The target was a DUF2867 domain-containing protein, possibly just one domain of it. The nanobody was modelled against a site made of strand residues, neighbouring loops and a few helical positions.

Target sequence: MSMPLFHRKPETARRVPGRDGSRAGGGVEAVVGAHRIPEPFRALSALPALHYADHFTLNTETAATPERWARAMFGDLPSPAERFIWRGLLGLRLSRGRSPDTVAGWRIAARGEDWIRLAAVSPLLAGELIVRSPRGQVSLSTFLHYRSGFGRTIWTPLSAVHRRLTPGLLRDAEAHVFENTP

Starting nanobody: QVQLQESGGGLVQPGSSLRLSCAASGFTFSDYEMHWVRQAPGKGPEWVSIISFDGEATNYATSVKGRFSISRDNPSKTLYLQMNSLRPEDSAVYYCARARFELFDNFFTYKLDYRGQGTQVTVSS

Folding the sequences together gives this model.
């Protein structure tokens, strides 16, 4: 019964530069759950109560307006996949055509200095996409209020896909904003 | 026709608890979000609480958060408000209300449909 305690333990991994990437534009942090959303972000919602909420934050030195970030995330027009999911499955009323008052068909419902709220509604649910871009970070909040049990049934599996894809969405938007900065 | 009947109010001392009930009929109760609203003499209506159609999403006015609890029982078509640690400023007529979403150009709002006579809650020494 001798364990070689003189055996060097595998070195505790040295901290590598940019280990989580938060100051170098690294990882995306997430909060999921309506009751877990910090009050400053929840206060930006016009929904009376939330069934579903998530909030993703990317620390970044790339700077842009909240609207520019939102368009980098979602485009000026919804993609075919977004139309299928948002309009087809969720029934969301999306505007047609490019407009200064919409992002990817979602109506711009409100703006502040460092945030923008996008809104859409259907018979199944009311939804908000809120982008904040204070100095040093960008975040996306997705807030839903279900109007029927069918809305919950449809969104629940889609929400898992949404959460899996959102970190990449934010990183891709950062790259897009950086590449298109004059 | 839509009917809402509130009950359970009364005269109590500060620090007491009351449970209000709202019996609903004339609509599919489980399809609708429900609210409690209160009105004190000489004041406008004050929103108190919301519960979603399925009971899963709730919210409260800051003045009652932590003291009041909203719930519903869809099979019995009944809405409840548990009021704990009552204060004199909670004295009011309490109404339940059915909610509807309305979409305006740049925002959402709820419209509240008040149909009952309300139930009086009086908190005094």
């Amino acid at each position: 019964m001798s364990m070689p305690l003189f055996h060097r333990k595998p070195e505790t991994a040295r901290r590598v530069p940019g280990r989580d990437g938060s100051r170098a534009g690294g990882g995306v942090e997430a909060v999921v759950g309506a009751h877990r959303i910090p009050e400053p972000f929840r206060a930006l919602s016009a929904l009376p109560a939330l069934h579903y909420a998530d909030h993703f934050t990317l620390n970044t030195e790339t700077a842009a307006t909240p609207e520019r970030w939102a368009r980098a995330m979602f485009g000026d027009l919804p993609s075919p996949a977004e139309r299928f999911i948002w309009r087809g499955l969720l029934g969301l009323r999306l505007s047609r055509g490019r407009s200064p008052d919409t992002v990817a068909g979602w109506r711009i419902a409100a703006r502040g200095e460092d945030w923008i709220r996008l809104a859409a509604v259907s018979p199944l649910l009311a939804g908000e996409l809120i982008v904040r871009s204070p100095r040093g970070q960008v975040s996306l909040s997705t807030f839903l209020h279900y109007r029927s049990g069918f809305g919950r049934t449809i969104w629940t599996p889609l929400s898992a896909v949404h959460r899996r894809l959102t970190p990449g969405l934010l990183r891709d938007a950062e790259a897009h904003v950086f590449e298109n900065t004059p | 026709q839509v009917q809402l009947q509130e009950s359970g109010g009364g005269l109590v001392q500060p620090g007491s608890s009351l449970r209000l009930s709202c019996a609903a009929s004339g609509f599919t109760f489980s399809d609708y979000e429900m609210h409690w609203v209160r009105q004190a003499p000489g004041k406008g209506p004050e929103w108190v609480s919301i519960i979603s159609f399925d009971g899963e999403a709730t919210n409260y006015a800051t003045s009652v958060k932590g003291r009041f609890s909203i719930s519903r029982d869809n099979p019995s078509k009944t809405l409840y408000l548990q009021m704990n640690s009552l204060r004199p400023e909670d004295s009011a007529v309490y109404y339940c209300a059915r909610a509807r979403f309305e979409l305006f150009d740049n925002f959402f709002t709820y419209k509240l449909d008040y149909r009952g006579q309300g139930t009086q809650v009086t908190v005094s020494s």

The binder's CDR2 lay against target Pro48 to His51 and Tyr146 to Gly149, with a salt bridge to Arg152. CDR1 reached target His145, while CDR3 covered target Pro48, Val121, Ala126, His145 and Arg147. Nothing here was measured: the complexes were predicted, and each effect on binding was judged from the computed interface.

## Mutant 1: Glu33 to Tyr

Binder Glu33 in CDR1, which rested against target His145 and hydrogen-bonded to it, became Tyr. Predicted affinity fell far below that of the parent, meaning the best design so far. No reliable pose emerged, perhaps because a bulky, neutral ring could not stand in for the carboxylate.

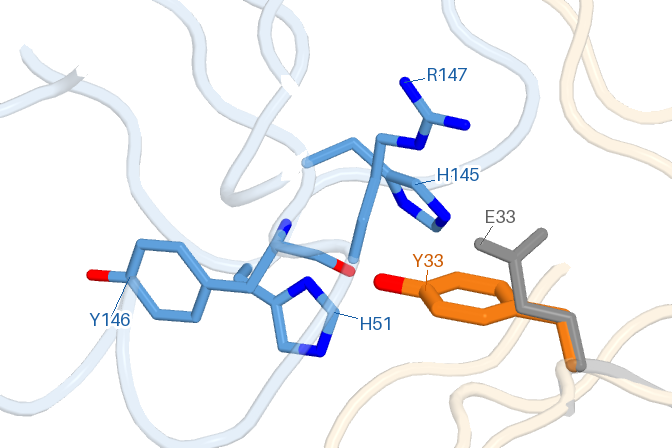
Glu33 to Tyr overlaid on the parent pose, with the old side chain gray, the new one orange, and target His51, His145, Tyr146 and Arg147 blue. Dashes in these pictures mark polar contacts in a single prediction; the discussion ignores those that don't recur across predictions.

## Mutant 2: Phe53 to Val

In CDR2, binder Phe53 lay along target Tyr146, Arg147, Ser148 and Gly149. Changing it to Val was predicted to weaken binding greatly. The binder's placement became uncertain; Val is hydrophobic but probably too short to span that stretch.

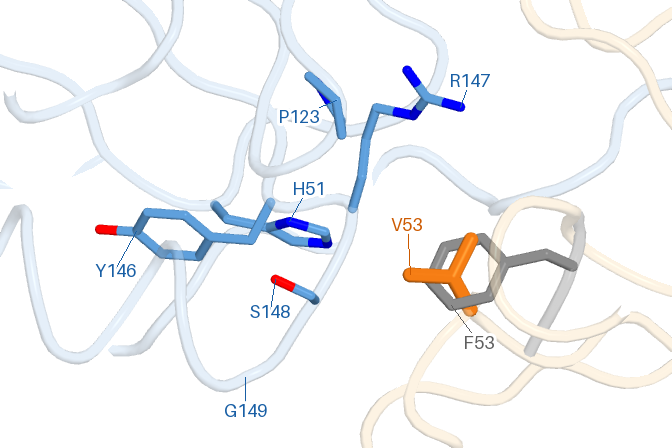
Phe53 to Val beside target His51, Pro123 and Tyr146 through Gly149.

## Mutant 3: Phe53 to Ala

Ala trimmed the same binder ring, which covered target Tyr146 through Gly149, to a methyl group. This mutant came out far behind in the prediction. It had no dependable pose, plausibly because most of that packing surface was gone.

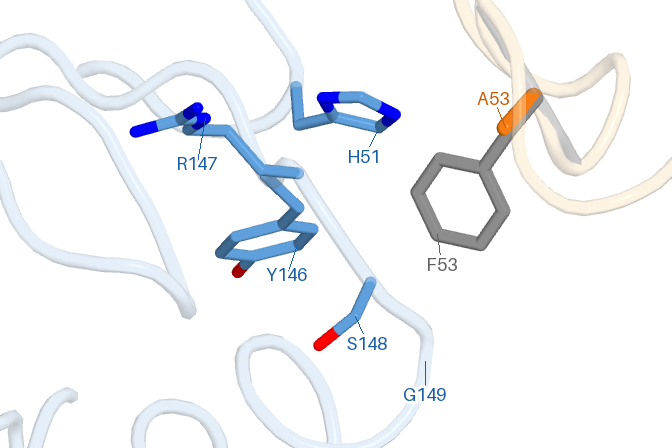
Phe53 to Ala overlaid on the parent pose, near target Tyr146 through Gly149.

## Mutant 4: Asn106 to Asp

Binder Asn106 in CDR3, which only grazed target Arg107, became Asp. The change was expected to reduce affinity. An acid near an arginine might look attractive, but the model settled on no clear arrangement, and the old contact does not explain the loss.

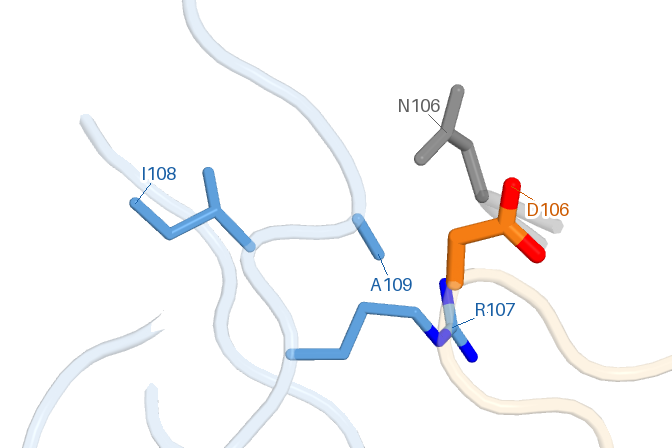
Asn106 to Asp overlaid on the parent pose, near target Arg107, Ile108 and Ala109.

## Mutant 5: Phe53 to Gln

Gln replaced binder Phe53 over target Tyr146 through Gly149. Predicted affinity fell steeply, and the complex could not be modelled with confidence. Gln has reach, but its flexible, polar side chain likely made a poor substitute for a flat ring.

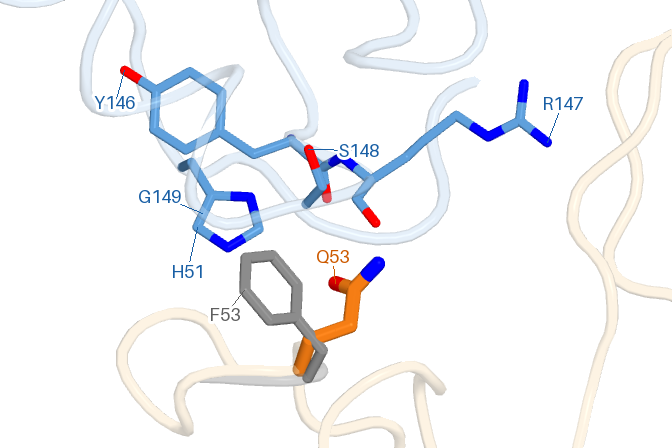
Phe53 to Gln overlaid on the parent pose, near target His51 and Tyr146 through Gly149.

## Mutant 6: Ser52 to Tyr

Binder Ser52 in CDR2, hydrogen-bonded to target His51, was changed to Tyr. This was predicted to weaken binding severely, with no trustworthy pose. Tyr keeps a hydroxyl but holds it much farther out, so it probably overshot the histidine and crowded its surroundings.

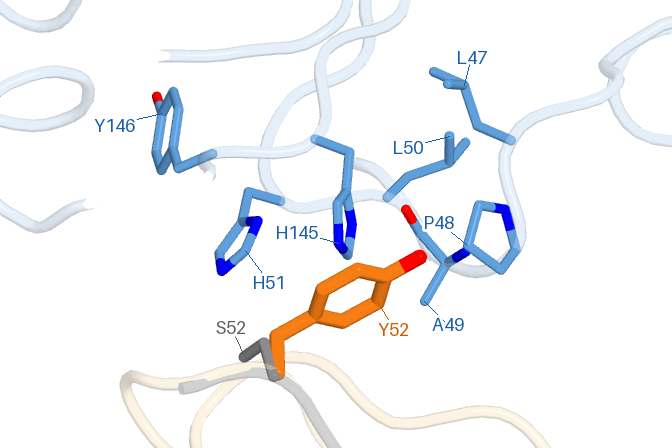
Ser52 to Tyr overlaid on the parent pose, near target Leu47 through His51.

## Mutant 7: Phe53 to Asn

Binder Phe53, still lying on target Tyr146 through Gly149, became Asn. The mutant finished far behind the parent in the prediction and lacked a well-defined pose. Together with Val, Ala and Gln, this suggested that the patch needs a broad aromatic face.

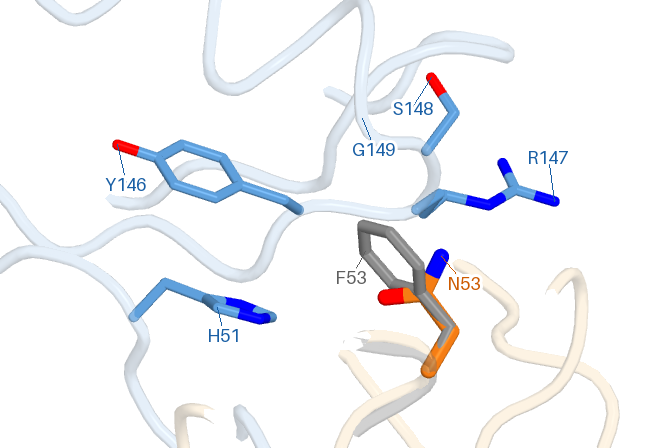
Phe53 to Asn overlaid on the parent pose, near target Tyr146 through Gly149.

## Mutant 8: Phe101 to Trp

In CDR3, binder Phe101 touched target Pro48, Ala126, His145 and Arg147. With Trp there, predicted affinity rose sharply, and this mutant became the parent. Trp101 gave up Pro48 but kept the other partners. The larger indole may have covered them more fully, and it is well suited to lying against an arginine.

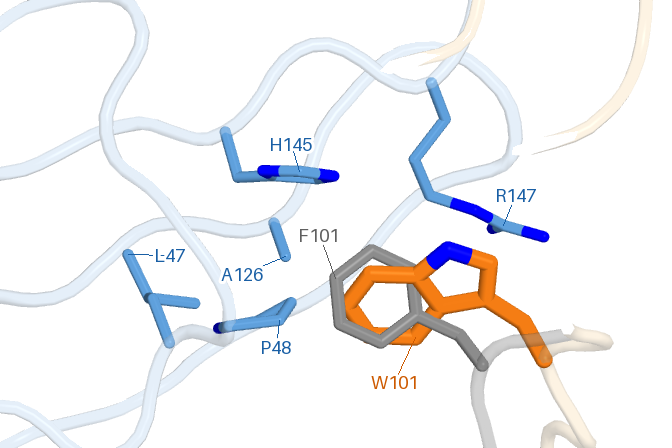
Phe101 to Trp among target Pro48, Ala126, His145 and Arg147.

## Mutant 9: Glu33 to Asp

Binder Glu33, hydrogen-bonded to target His145, was shortened to Asp. The change was expected to enhance affinity greatly and was carried forward alongside Trp101.

Asp33 kept the hydrogen bond while the pose shifted. Binder Trp101 left target His145 and reached Val121, which binder Leu103 released. Target Arg93 gained a hydrogen bond from binder Asn106 and packing from Phe108. The shorter acid may have reseated the nanobody so that CDR3 fitted better.

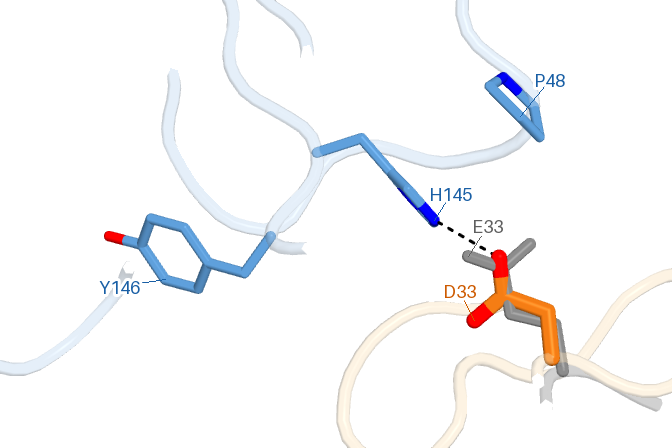
Glu33 to Asp beside target Pro48, His145 and Tyr146.

## Mutant 10: Ser52 to Tyr

In the new parent, binder Ser52 still hydrogen-bonded to target His51, and Tyr was tried again. Predicted affinity fell heavily. Once more no reliable pose appeared, suggesting that the shifted interface still had no room for a ring here.

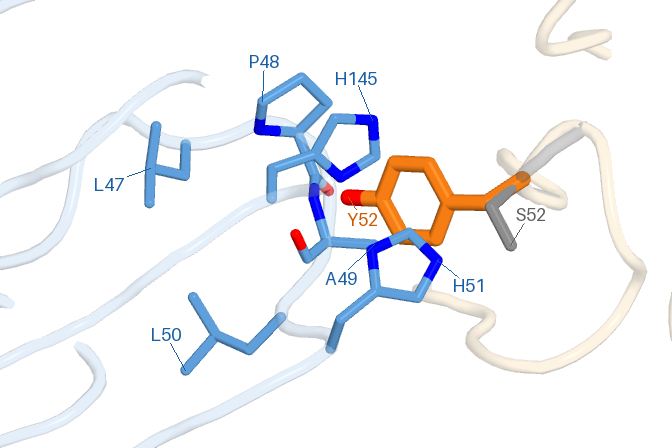
Ser52 to Tyr overlaid on the parent pose, near target Leu47 through His51 and His145.

## Mutant 11: Trp101 to Ala

Binder Trp101, resting on target Val121, Ala126 and Arg147, was cut back to Ala. The mutant came out behind in the prediction. Ala101 made only a backbone hydrogen bond to Arg147, and the binder moved, pulling its Asn106 and Phe108 off target Arg93. Binder Leu103 returned to Val121, perhaps offsetting some of the lost packing.

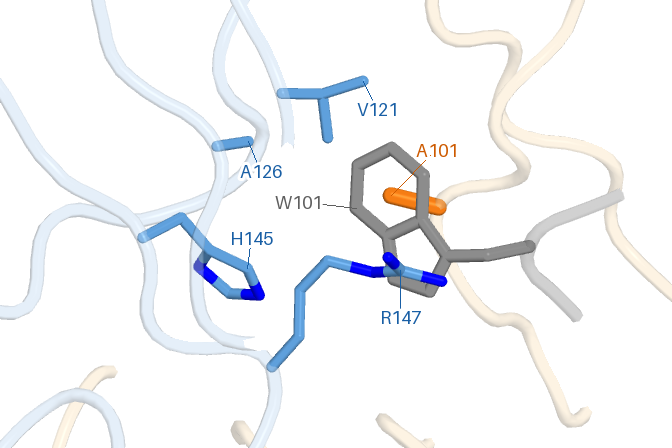
Trp101 to Ala among target Val121, Ala126, His145 and Arg147.

## Mutant 12: Tyr110 to Asp

Binder Tyr110 in CDR3 leaned on target Pro48. Changing it to Asp was predicted to weaken binding. Asp110 merely brushed the proline, and in the altered pose binder Phe108 traded target Arg93 for Leu47 and Pro48. Proline's nonpolar ring likely prefers an aromatic partner to a small charged one.

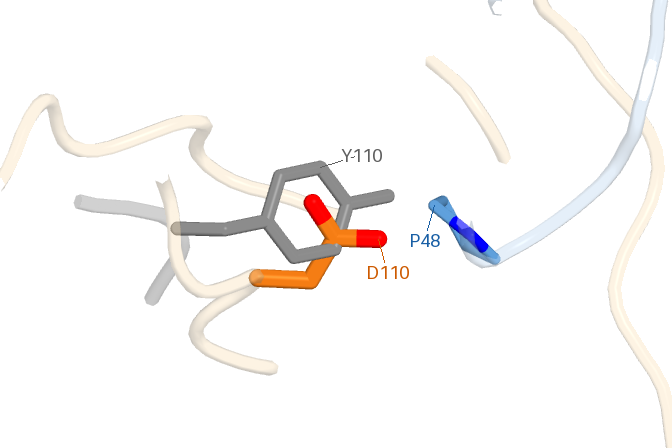
Tyr110 to Asp beside target Pro48.

## Mutant 13: Ala57 to Leu

Leu replaced binder Ala57, which sat in CDR2 against target Ala49 and His51. This was expected to reduce affinity substantially. Leu57 added a contact with target Leu50, but the pose shifted and binder Ser52 and Asp54 both lost their hydrogen bonds to His51. The extra bulk apparently pushed CDR2 out of position.

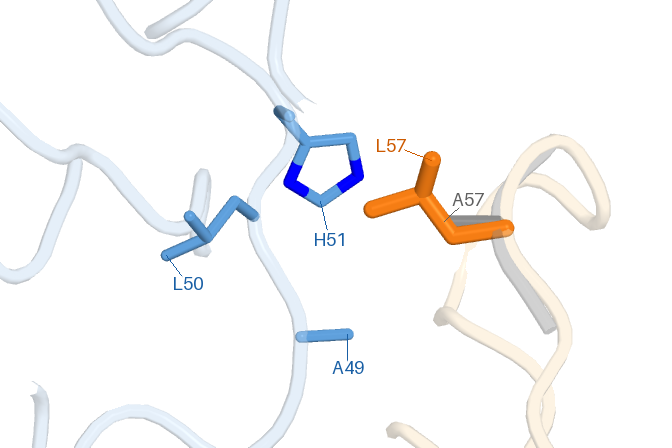
Ala57 to Leu near target Ala49, Leu50 and His51, with the parent overlaid on the new pose.

## Mutant 14: Ile50 to Trp

Binder Ile50 in CDR2, in contact with target Pro48 and Ala49, became Trp. The prediction put this mutant far behind the parent and left its placement unresolved. The indole was probably too large for the space against that loop.

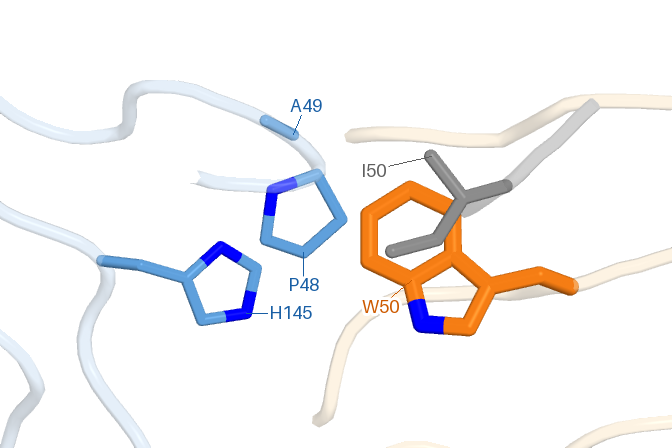
Ile50 to Trp beside target Pro48, Ala49 and His145.

## Mutant 15: Trp101 to Leu

Leu took the place of binder Trp101 over target Val121, Ala126 and Arg147. Predicted affinity fell sharply. Leu101 retained only Arg147, and as the pose moved, binder Asn106 and Phe108 lost target Arg93. Losing the broad ring likely mattered, though the contacts do not explain why Leu fared worse than Ala.

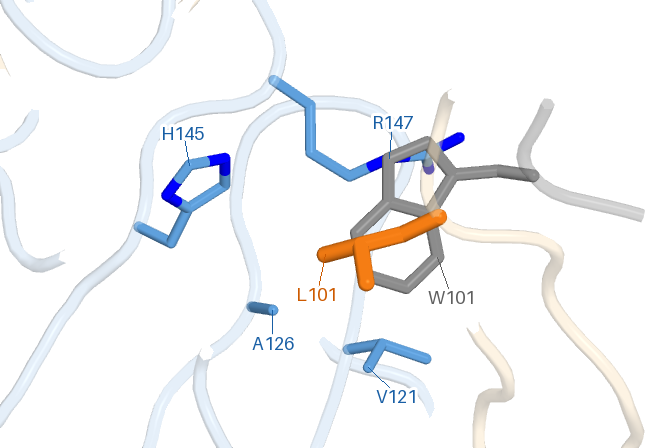
Trp101 to Leu among target Val121, Ala126, His145 and Arg147.

## Mutant 16: Phe107 to Trp

Binder Phe107 in CDR3, which had no consistent target partner, became Trp. Predicted affinity was essentially unchanged, and the parent was kept. Trp107 reached target Arg107 and Ala109, but the accompanying shift took binder Asn106 and Phe108 off target Arg93. Gains and losses may have cancelled.

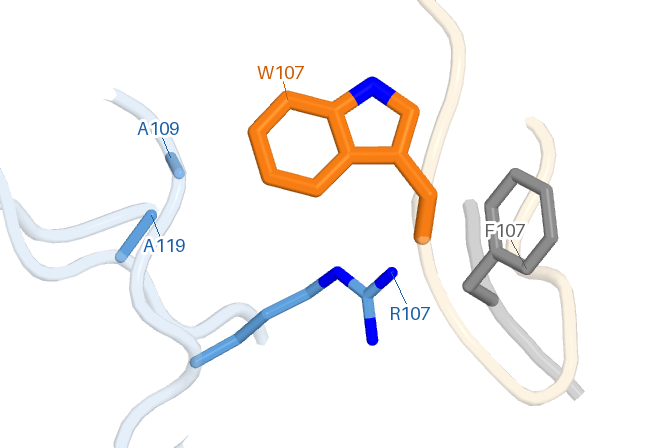
Phe107 to Trp near target Arg107, Ala109 and Ala119, with the parent overlaid on the new pose.

## Mutant 17: Asp33 to Tyr

Binder Asp33, the hydrogen-bond partner of target His145, was changed to Tyr. This was predicted to weaken binding drastically and gave no convincing pose. Tyr had now trailed both acids, consistent with a position that suits a compact carboxylate.

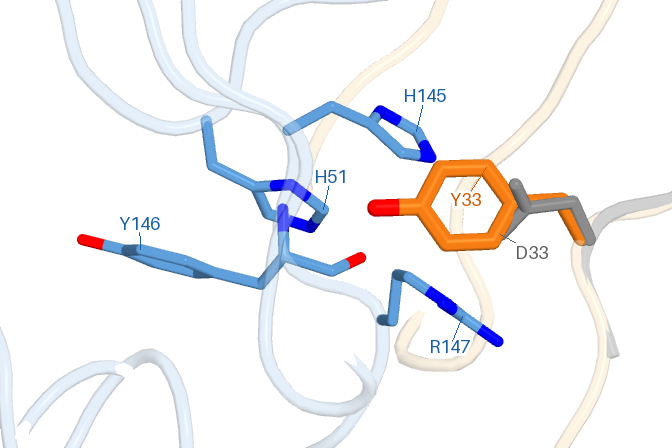
Asp33 to Tyr overlaid on the parent pose, near target His51, His145, Tyr146 and Arg147.

## Mutant 18: Ala57 to Gly

Gly removed the methyl group that binder Ala57 held against target Ala49 and His51. The change was expected to reduce affinity greatly. Gly57 only skimmed target Ala49 and Leu50, and CDR3 lost contacts too, including Trp101 against target Val121. Reduced packing and a looser backbone may both have contributed.

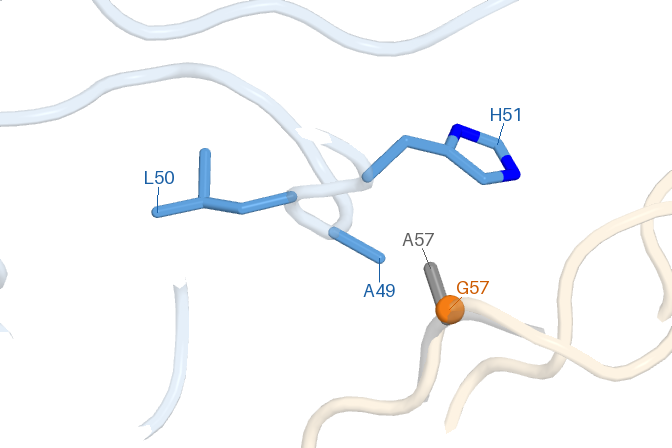
Ala57 to Gly beside target Ala49, Leu50 and His51.

## What the predictions favored

The best design was mutant 9, carrying Phe101 to Trp and Glu33 to Asp. It came out far ahead of the start in the prediction, with a confidently modelled interface.

Its sequence: QVQLQESGGGLVQPGSSLRLSCAASGFTFSDYDMHWVRQAPGKGPEWVSIISFDGEATNYATSVKGRFSISRDNPSKTLYLQMNSLRPEDSAVYYCARARWELFDNFFTYKLDYRGQGTQVTVSS

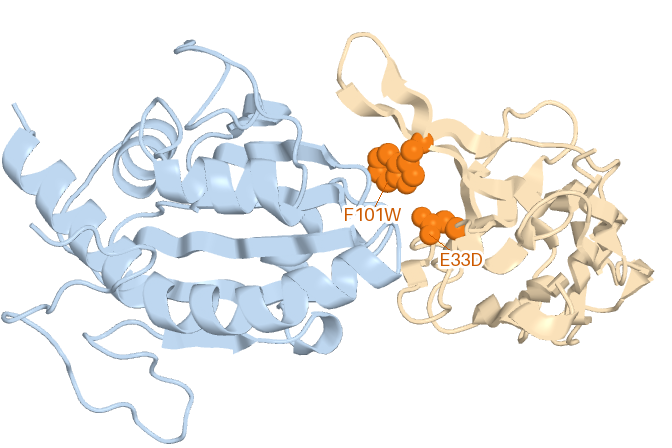
The whole final complex, with the target pale blue, the binder pale orange, and binder Asp33 and Trp101 as orange spheres.

The predictions favored aromatic binder residues at three places: Phe53 along target Tyr146 through Gly149, Trp101 over Val121, Ala126 and Arg147, and Tyr110 on Pro48. They also favored a short acid at binder position 33, facing target His145.

Against target Pro48 to His51, the preferred binder residues were modest in size: Ile50, Ser52 and Ala57. In the best model, binder Asp54 also engaged target His51 and Arg152, Asn59 bonded to the Pro48 backbone, and Leu103, Asn106 and Phe108 gathered around target Arg93, though these contacts were not tested directly.

The changes to avoid were nonaromatic residues at binder positions 53 and 101, added bulk at 33, 50, 52 or 57, Gly at 57, and Asp at 106 or 110.